# Substitutions at the interface of an antibody Fv designed against MoaD

The starting design is an antibody Fv modelled across the strands and adjoining loops of the MoaD protein from Pedobacter. All structures are computed, and every statement about binding rests on a prediction for the interface rather than on a measurement.

Target sequence: MKVEILLFGRLTEILGSTHLLLEGLADTNAVCCHLEEQFPDLKQVKYKVAVDQLIIHGNKRLTDGMTVALMPPFSGG

Starting design: VH: QVQLQESGPGLVKPSETLSLTCTVSGFSLIFSLLHWVRQAPGKGLEWLGVIELFGGVEYNTPFTSRLTISVDTSKNQFSLKLSSVTAADTAVYYCARLSIVYKMHWGQGTLVTVSS VL: EIVLTQSPDFQSVTPKEKVTITCRASQSLGELLHWYQQKPDQSPKLLIKHASELVSGIPSRFSGSGSGTDFTLTINSLEAEDAATYYCQQNRLLPQTFGQGTKLEIK

The two are predicted to dock like this:
């Protein structure tokens, strides 16, 4: 199972990319945990998670071909 | 019904600044990657840069000193300024949008000629 | 910077033939390689995303394959409207880059 990760704002600098394709991750908590393990500086930044254009507040199960976006908190009005 | 439309002068003099605007409609900009791409006559596609509403902006390496991309959400527009142009900057300029659900939309392109 | 090298640069083809275009990347992309079609005087159109995923509305005669550094676009039964220039594009690393293009013409 593959999921595309889109990275926004300063997260692109931390991860060195705007796009990632990850495998074997069952839910959004697993995605975040994996990325924070690979890129420890991500733990120092607040960020939100969206799946297929919907910001989520808990853990969402992922299916093949879903797109997960990580973004800084909305800063503007 | 997503739409993108480039606008700006078709002729720019050498050493001046090329300025283009892309007017967008049909969705919220908050979840979009907003690109500029150009194509010199008879040549391939060249990626110029990308901007998004969470403060991310990136430029292709040769353009980092001359290129500015900006967004104006109140007008549903994003813009390109390329300073100190030469004849090598003559191209069709495209704006494009990639949505978070991986749908890609392109403007029709606008030809900009750099000539005296 | 990731360089994408397409082959061939140009091909004159007959309708109904199978056409294969290759794209080689200077670094591994995983599957973050995409194919565009551009007809004369038109904007590029996305055909294939993530190496092999056919975009909705694109005819099934188009297919893509590969991962890592070697990728292929295949047109299994060429139609006249497929005369165009084809580009591969990567978005794994910044800056994003395009291949130099492959022009297909009808004999």
């Amino acid at each position: 199972m593959k999921v595309e990760i889109l990275l926004f704002g300063r997260l692109t600098e931390i991860l060195g990319s705007t796009h990632l394709l990850l495998e074997g991750l069952a839910d959004t908590n697993a995605v975040c945990c994996h990325l924070e393990e690979q890129f420890p500086d991500l733990k120092q930044v607040k960020y939100k998670v969206a799946v297929d254009q919907l910001i989520i507040h808990g853990n969402k199960r992922l299916t093949d071909g879903m797109t997960v976006a990580l973004m800084p908190p909305f800063s503007g009005g | 019904q997503v739409q993108l439309q480039e606008s700006g002068p078709g002729l720019v003099k050498p050493s001046e600044t090329l300025s283009l605007t892309c007017t967008v409609s049909g969705f919220s900009l908050i979840f979009s990657l907003l690109h500029w791409v150009r194509q010199a006559p008879g040549k391939g596609l060249e990626w110029l840069g990308v901007i998004e509403l969470f403060g991310g902006v990136e430029y292709n390496t040769p353009f980092t000193s001359r290129l500015t991309i900006s967004v104006d959400t109140s007008k549903n527009q994003f813009s390109l300024k390329l300073s100190s142009v030469t004849a090598a900057d003559t191209a069709v300029y495209y704006c494009a949008r990639l949505s978070i659900v991986y749908k890609m939309h392109w403007g029709q392109g606008t030809l900009v000629t750099v000539s005296s | 910077e990731i360089v994408l090298t397409q082959s061939p640069d140009f091909q004159s083809v007959t309708p109904k033939e199978k056409v294969t275009i290759t794209c080689r990347a200077s670094q591994s992309l995983g599957e973050l390689l995409h194919w565009y079609q551009q007809k004369p005087d038109q904007s590029p159109k996305l055909l294939i995303k993530h190496a092999s995923e056919l975009v909705s509305g694109i005819p099934s005669r188009f297919s893509g394959s590969g991962s890592g550094t070697d990728f292929t676009l295949t047109i299994n039964s060429l139609e006249a409207e497929d005369a165009a220039t084809y580009y591969c594009q990567q978005n794994r690393l910044l800056p994003q880059t395009f291949g130099q293009g492959t022009k297909l013409e009808i004999k």

Heavy- and light-chain residues carry the prefixes H: and L:, and target residues have none. Numbering is sequential along each chain.

The heavy chain covers a hydrophobic patch formed by Phe8, Met71, Pro72 and Phe74, using CDR-H1 and CDR-H2, while CDR-H3 reaches Glu4, Gln53 and Ala69. The light chain lies along Ser17 to Leu21 and makes polar contacts with Lys2 and Glu4. Each mutant is made from, and compared with, the best design so far, called the reference.

## 1. H:Ile30Ser

The H:Ile30Ser mutant is predicted to bind the target worse. H:Ile30 in CDR-H1 rests against Phe74, whereas the mutant cannot be placed reliably. A small polar serine probably covers that aromatic ring less well.

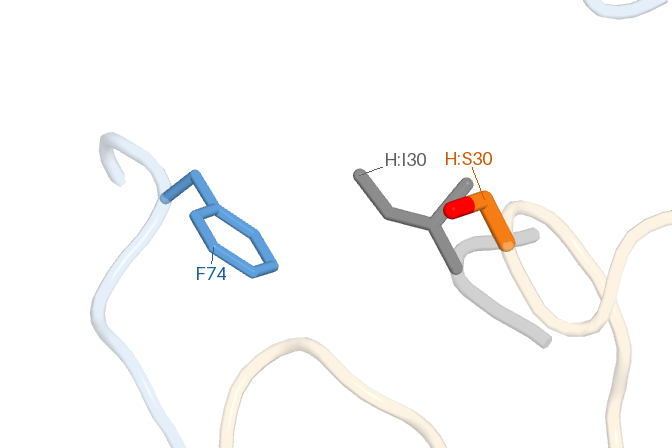
H:Ile30Ser beside Phe74, with the old side chain in gray, the new one in orange and target residues in blue. These views use one predicted model apiece and draw its polar contacts as dashes; the text follows the consensus of the predictions, so the two can differ.

## 2. H:Phe31Tyr

With H:Phe31Tyr, the Fv is expected to bind more weakly than the reference. H:Phe31 in CDR-H1 lies against Ile55 and Met71. The mutant's position is uncertain, but its added hydroxyl may be costly to bury among these nonpolar side chains.

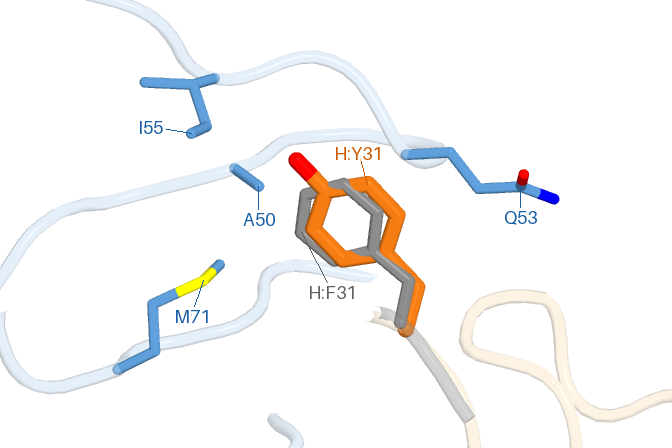
H:Phe31Tyr with target residues Ala50, Gln53, Ile55 and Met71.

## 3. L:Arg92Tyr

As for L:Arg92Tyr, predicted binding ends up worse. L:Arg92 in CDR-L3 hydrogen-bonds to Ser17 through its backbone, which tyrosine could in principle also do. The mutant gives no dependable model, and the contacts do not explain the loss.

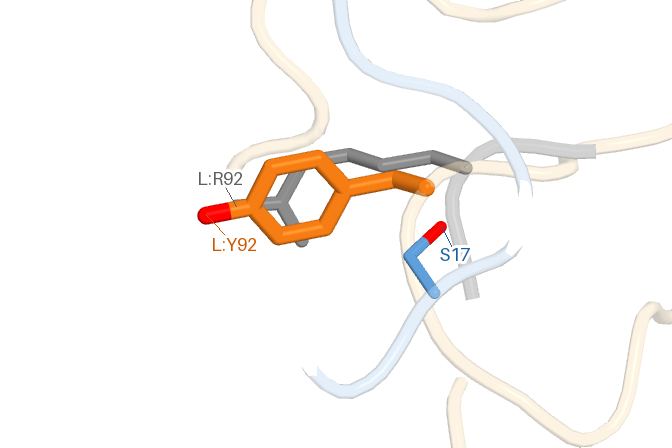
L:Arg92Tyr with target residue Ser17.

## 4. H:Glu52Lys

The H:Glu52Lys mutant is computed to bind far worse. H:Glu52 in CDR-H2 contacts Phe8 and hydrogen-bonds to the backbone of Gly9. Lysine reverses the charge and cannot accept a hydrogen bond, which may be why no clear binding mode emerges.

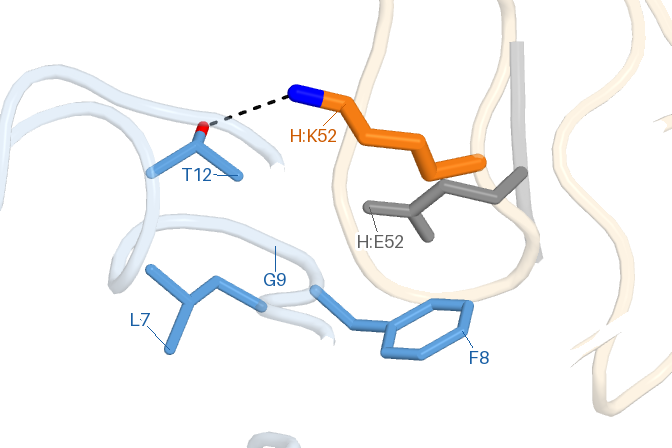
H:Glu52Lys with target residues Leu7, Phe8, Gly9 and Thr12.

## 5. H:Gly56Leu + L:Glu31Asp + L:Asn91Gln

With H:Gly56Leu + L:Glu31Asp + L:Asn91Gln, predicted binding is much weaker than in the reference. H:Gly56 in CDR-H2 only grazes Gly9. L:Glu31 in CDR-L1 forms a salt bridge with Lys2 and contacts Leu21, and L:Asn91 in CDR-L3 hydrogen-bonds to His19. Altered side-chain lengths could misalign these polar contacts, but the mutant's geometry is unresolved and the three effects cannot be separated.

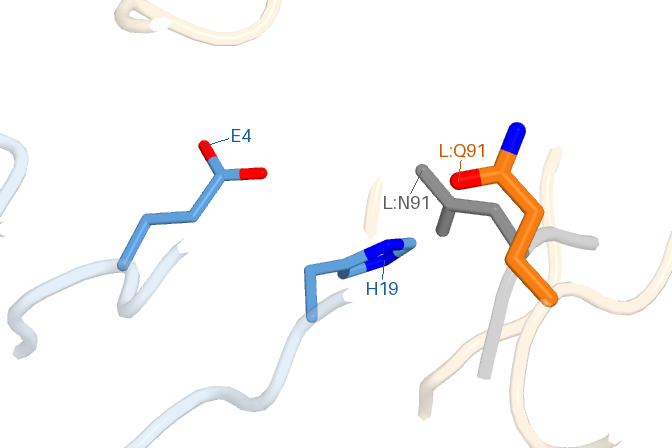
L:Asn91Gln with target residues Glu4 and His19.

## 6. H:Phe31Tyr + L:His50Asn + L:Asn91Tyr

As for H:Phe31Tyr + L:His50Asn + L:Asn91Tyr, modelled binding ends up far worse. In the reference, H:Phe31 meets Ile55 and Met71, L:His50 in CDR-L2 hydrogen-bonds to Glu4, and L:Asn91 to His19. The new contacts cannot be assigned. H:Phe31Tyr alone costs less, suggesting that the light-chain pair adds to the loss.

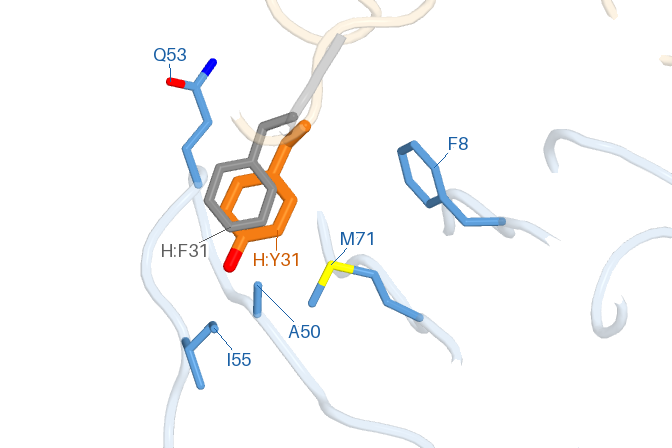
H:Phe31Tyr with target residues Phe8, Ala50, Gln53, Ile55 and Met71.

## 7. H:Gly55Pro

The H:Gly55Pro mutant is predicted to bind far worse. H:Gly55 makes only marginal contact with Gly9, and the mutant has no trustworthy placement. Proline restricts the backbone and may distort CDR-H2, which presents H:Glu52 and H:Phe54 to the target.

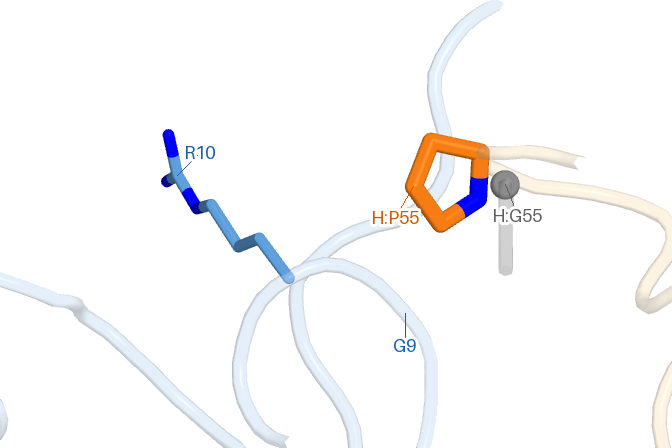
H:Gly55Pro with target residues Gly9 and Arg10.

## 8. H:Phe54Tyr + H:Gly55Arg + H:Leu98Thr

With H:Phe54Tyr + H:Gly55Arg + H:Leu98Thr, the Fv is expected to bind much more weakly than the reference. H:Phe54 sits against Phe8, Met71, Pro72 and Phe74, while H:Gly55 brushes Gly9 and H:Leu98 in CDR-H3 brushes His19. The mutant complex is poorly defined. A hydroxyl in the hydrophobic patch or the loss of glycine could matter, but no substitution is isolated.

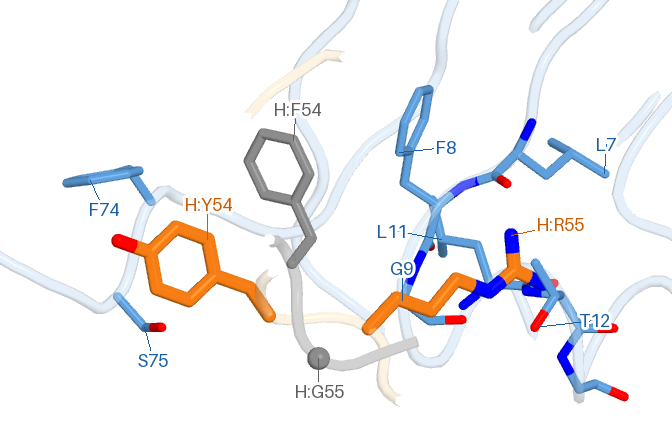
H:Phe54Tyr + H:Gly55Arg laid onto the reference pose, with target residues including Phe8, Gly9, Thr12 and Phe74.

## 9. L:Leu32Phe

As for L:Leu32Phe, computed binding ends up far worse. L:Leu32 in CDR-L1 fits against the strand residues His19, Leu20 and Leu21. The larger, rigid ring may not fit there, although no reliable model of the mutant confirms this.

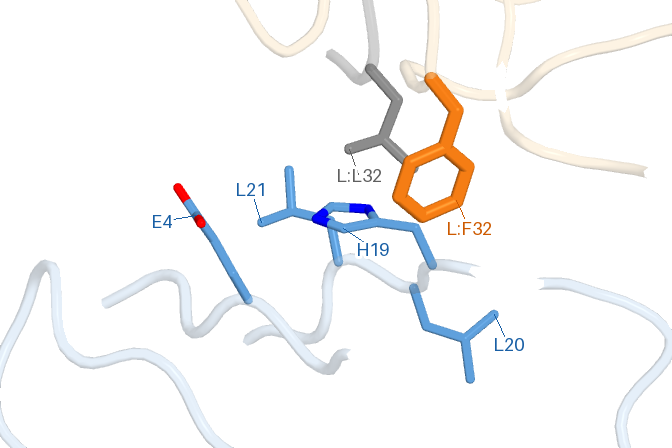
L:Leu32Phe with target residues Glu4, His19, Leu20 and Leu21.

## 10. H:Val101Gly

The H:Val101Gly mutant is predicted to bind far better and becomes the reference. Valine at this CDR-H3 position leans on Gln53, whereas glycine hydrogen-bonds through its backbone to Glu4 and Thr67. H:Tyr102 shifts its packing from Glu4 to His19, while H:Ile100 no longer packs against Ala69, nor L:Glu31 against Lys2. Removing the branched side chain probably lets the loop bring its backbone up to the target's strands.

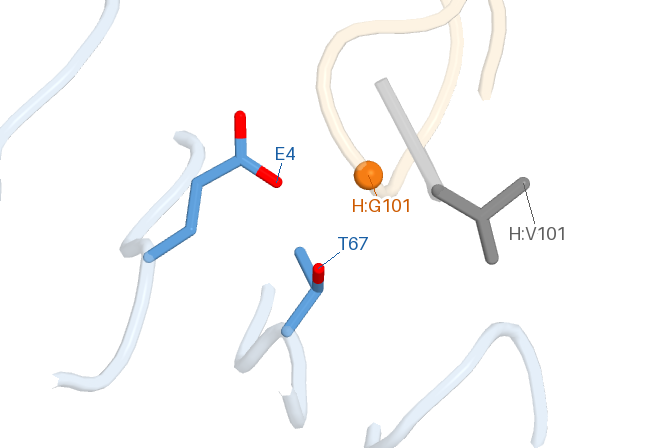
H:Val101Gly with target residues Glu4 and Thr67, the old binder laid onto the new pose.

## 11. H:Phe54Asn

With H:Phe54Asn, modelled binding is much weaker than in the reference. The substitution removes the ring that meets Phe8, Met71, Pro72 and Phe74, and leaves the Fv's orientation in doubt. A short polar amide is probably a poor match for this nonpolar surface.

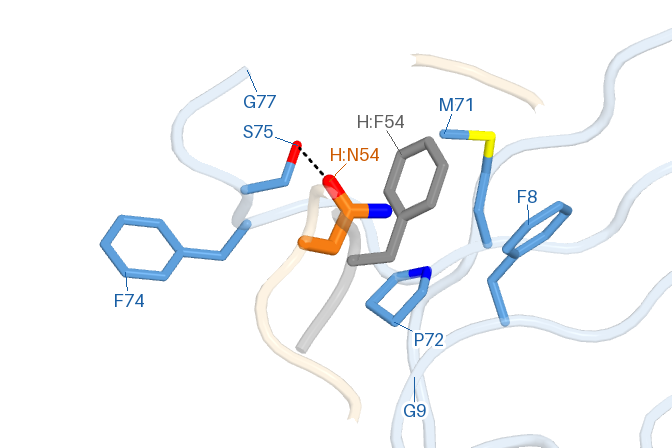
H:Phe54Asn with target residues including Phe8, Met71, Pro72 and Phe74.

## 12. H:Phe54Leu

As for H:Phe54Leu, predicted binding ends up far worse. Leucine retains Phe8 and Met71 but does not reach Pro72 or Phe74. H:Leu33 also loses Phe8, while H:Ile100 gains Leu6. Hydrophobicity alone thus appears insufficient, and the breadth of the phenyl ring may be needed to span the patch.

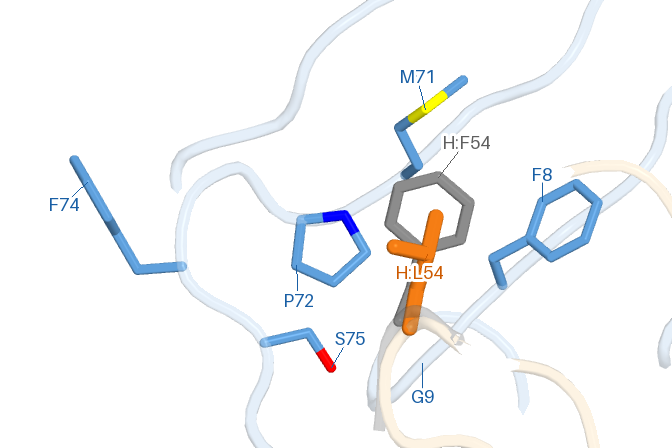
H:Phe54Leu with target residues including Phe8, Met71, Pro72 and Phe74.

## 13. H:Phe31Ser

The H:Phe31Ser mutant is computed to bind far worse. In the current reference, H:Phe31 nestles among Ala50, Gln53, Ala69 and Met71. The mutant cannot be positioned with confidence, but serine would presumably leave this site unfilled. Together with the tyrosine result, this suggests a preference for a large, wholly nonpolar side chain.

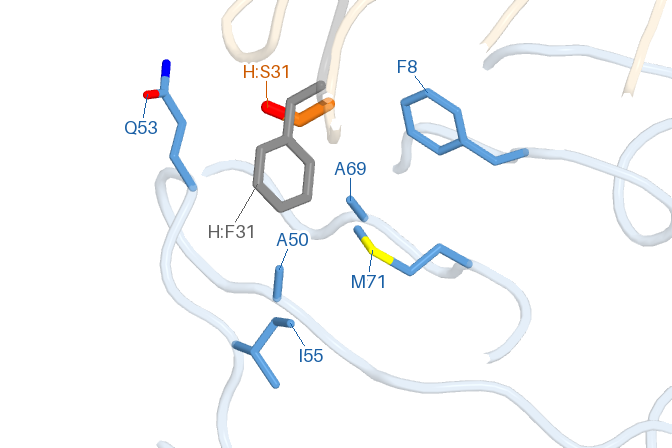
H:Phe31Ser with target residues Phe8, Ala50, Gln53, Ile55, Ala69 and Met71.

## 14. H:Glu58His

With H:Glu58His, the Fv is expected to bind more strongly than the reference, and the substitution is carried forward. H:Glu58 in CDR-H2 has no persistent target contact, whereas histidine hydrogen-bonds to the helical residue Thr12. This bond plausibly accounts for the gain, and removing a negative charge near Glu13 may also help.

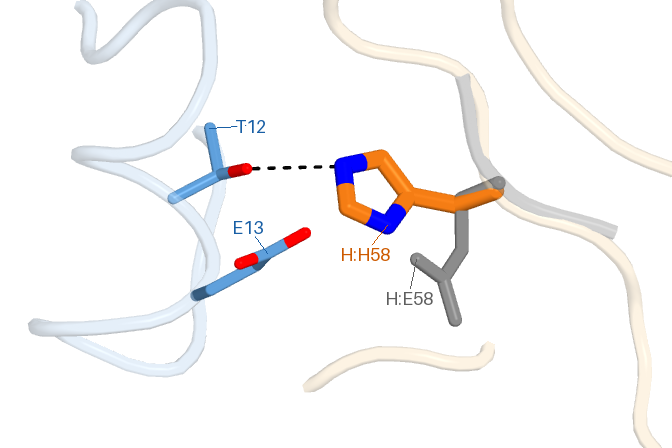
H:Glu58His with target residues Thr12 and Glu13.

## 15. L:Gln96Glu

As for L:Gln96Glu, predicted binding ends up about the same, and the reference is retained. Either side chain at this CDR-L3 position only skims Thr18. The backbone hydrogen bonds from L:Asn91 and L:Arg92 to Ser17 disappear without evident cost, so they may contribute little.

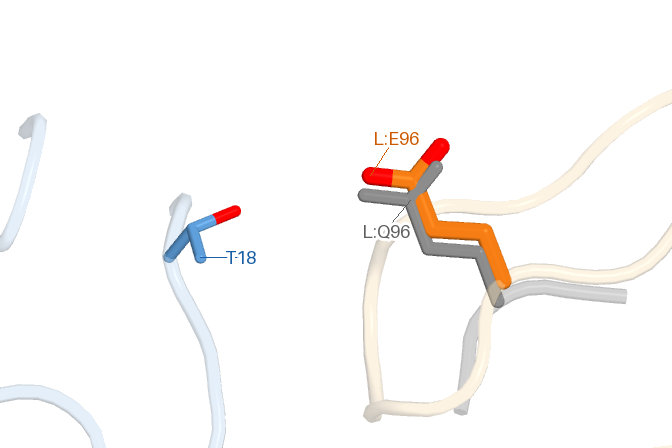
L:Gln96Glu with target residue Thr18.

## 16. L:Asn91Phe

The L:Asn91Phe mutant is predicted to bind far worse. Phenylalanine keeps the contact with His19 but loses the backbone hydrogen bond to Ser17. L:Glu31 gains Leu21 and L:His50 gains a hydrogen bond to Glu4, yet H:Gly101 and H:Tyr102 lose their backbone bonds to Glu4, and H:Phe31 loses a contact with Phe8. The added bulk may displace CDR-H3, consistent with the losses in both combined mutants that enlarge L:Asn91.

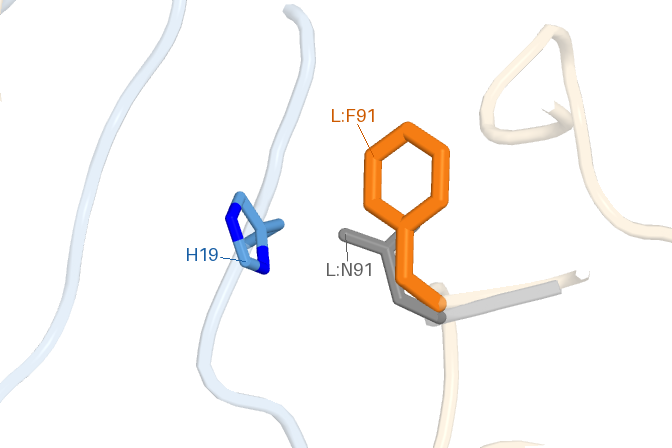
L:Asn91Phe with target residue His19.

## 17. H:Ser32Asp + H:Leu33His + H:Ile100Pro

With H:Ser32Asp + H:Leu33His + H:Ile100Pro, computed binding is stronger than in the reference, and all three are kept. In CDR-H1, H:Ser32 has no stable contact, and aspartate only grazes Phe8. H:His33 preserves leucine's contact with Phe8, adds Thr18 and hydrogen-bonds to the backbone of Leu7. In CDR-H3, H:Pro100 keeps isoleucine's contacts with Gln53 and Thr67 and adds Leu6. Elsewhere, L:Glu31 gains Leu21 and L:Gln96 hydrogen-bonds to Thr18. New polar contacts and a stiffer loop could both help, but their shares are unknown.

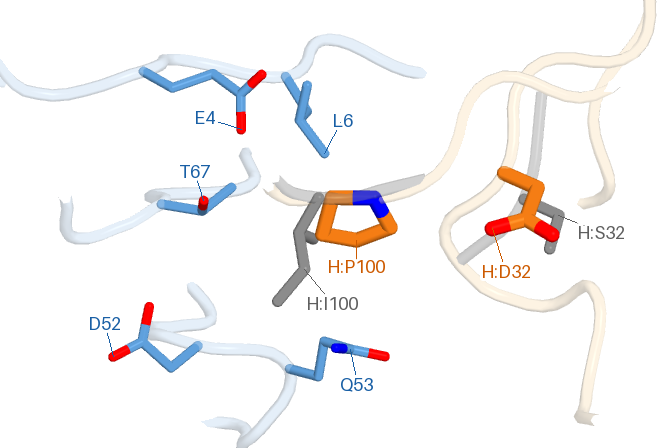
H:Ile100Pro + H:Ser32Asp with target residues Glu4, Leu6, Asp52, Gln53 and Thr67.

## The final design and the target's preferences

The best design overall carries H:Ser32Asp + H:Leu33His + H:Glu58His + H:Ile100Pro + H:Val101Gly. It is predicted to bind far better than the start, with a confidently modelled interface.

Final design: VH: QVQLQESGPGLVKPSETLSLTCTVSGFSLIFDHLHWVRQAPGKGLEWLGVIELFGGVHYNTPFTSRLTISVDTSKNQFSLKLSSVTAADTAVYYCARLSPGYKMHWGQGTLVTVSS VL: EIVLTQSPDFQSVTPKEKVTITCRASQSLGELLHWYQQKPDQSPKLLIKHASELVSGIPSRFSGSGSGTDFTLTINSLEAEDAATYYCQQNRLLPQTFGQGTKLEIK

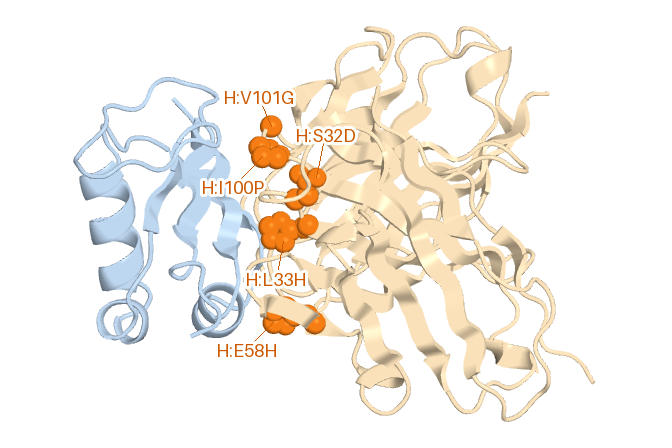
The final complex, with the target in pale blue, the binder in pale orange and side chains that differ from the start as orange spheres.

The predictions favor phenylalanine at both H:31 and H:54 to cover the hydrophobic surface around Phe8 and Met71. Around these rings, they favor hydrogen-bonding side chains: H:Glu52 for the backbone of Gly9, H:His58 for Thr12 and, though tested only in combination, H:His33 for the backbone of Leu7. In CDR-H3, the favored H:Gly101 joins H:Tyr102 in offering backbone hydrogen bonds to Glu4, next to the packing of H:Pro100. In the light chain, the moderately sized L:Leu32 and L:Asn91 suit the strand around His19, and L:Glu31 pairs with Lys2, although it lies near the like charge of Glu23.

The predictions disfavor smaller or more polar residues at H:30, H:31 and H:54, lysine at H:52, proline at H:55, and aromatic replacements at L:32, L:91 and L:92.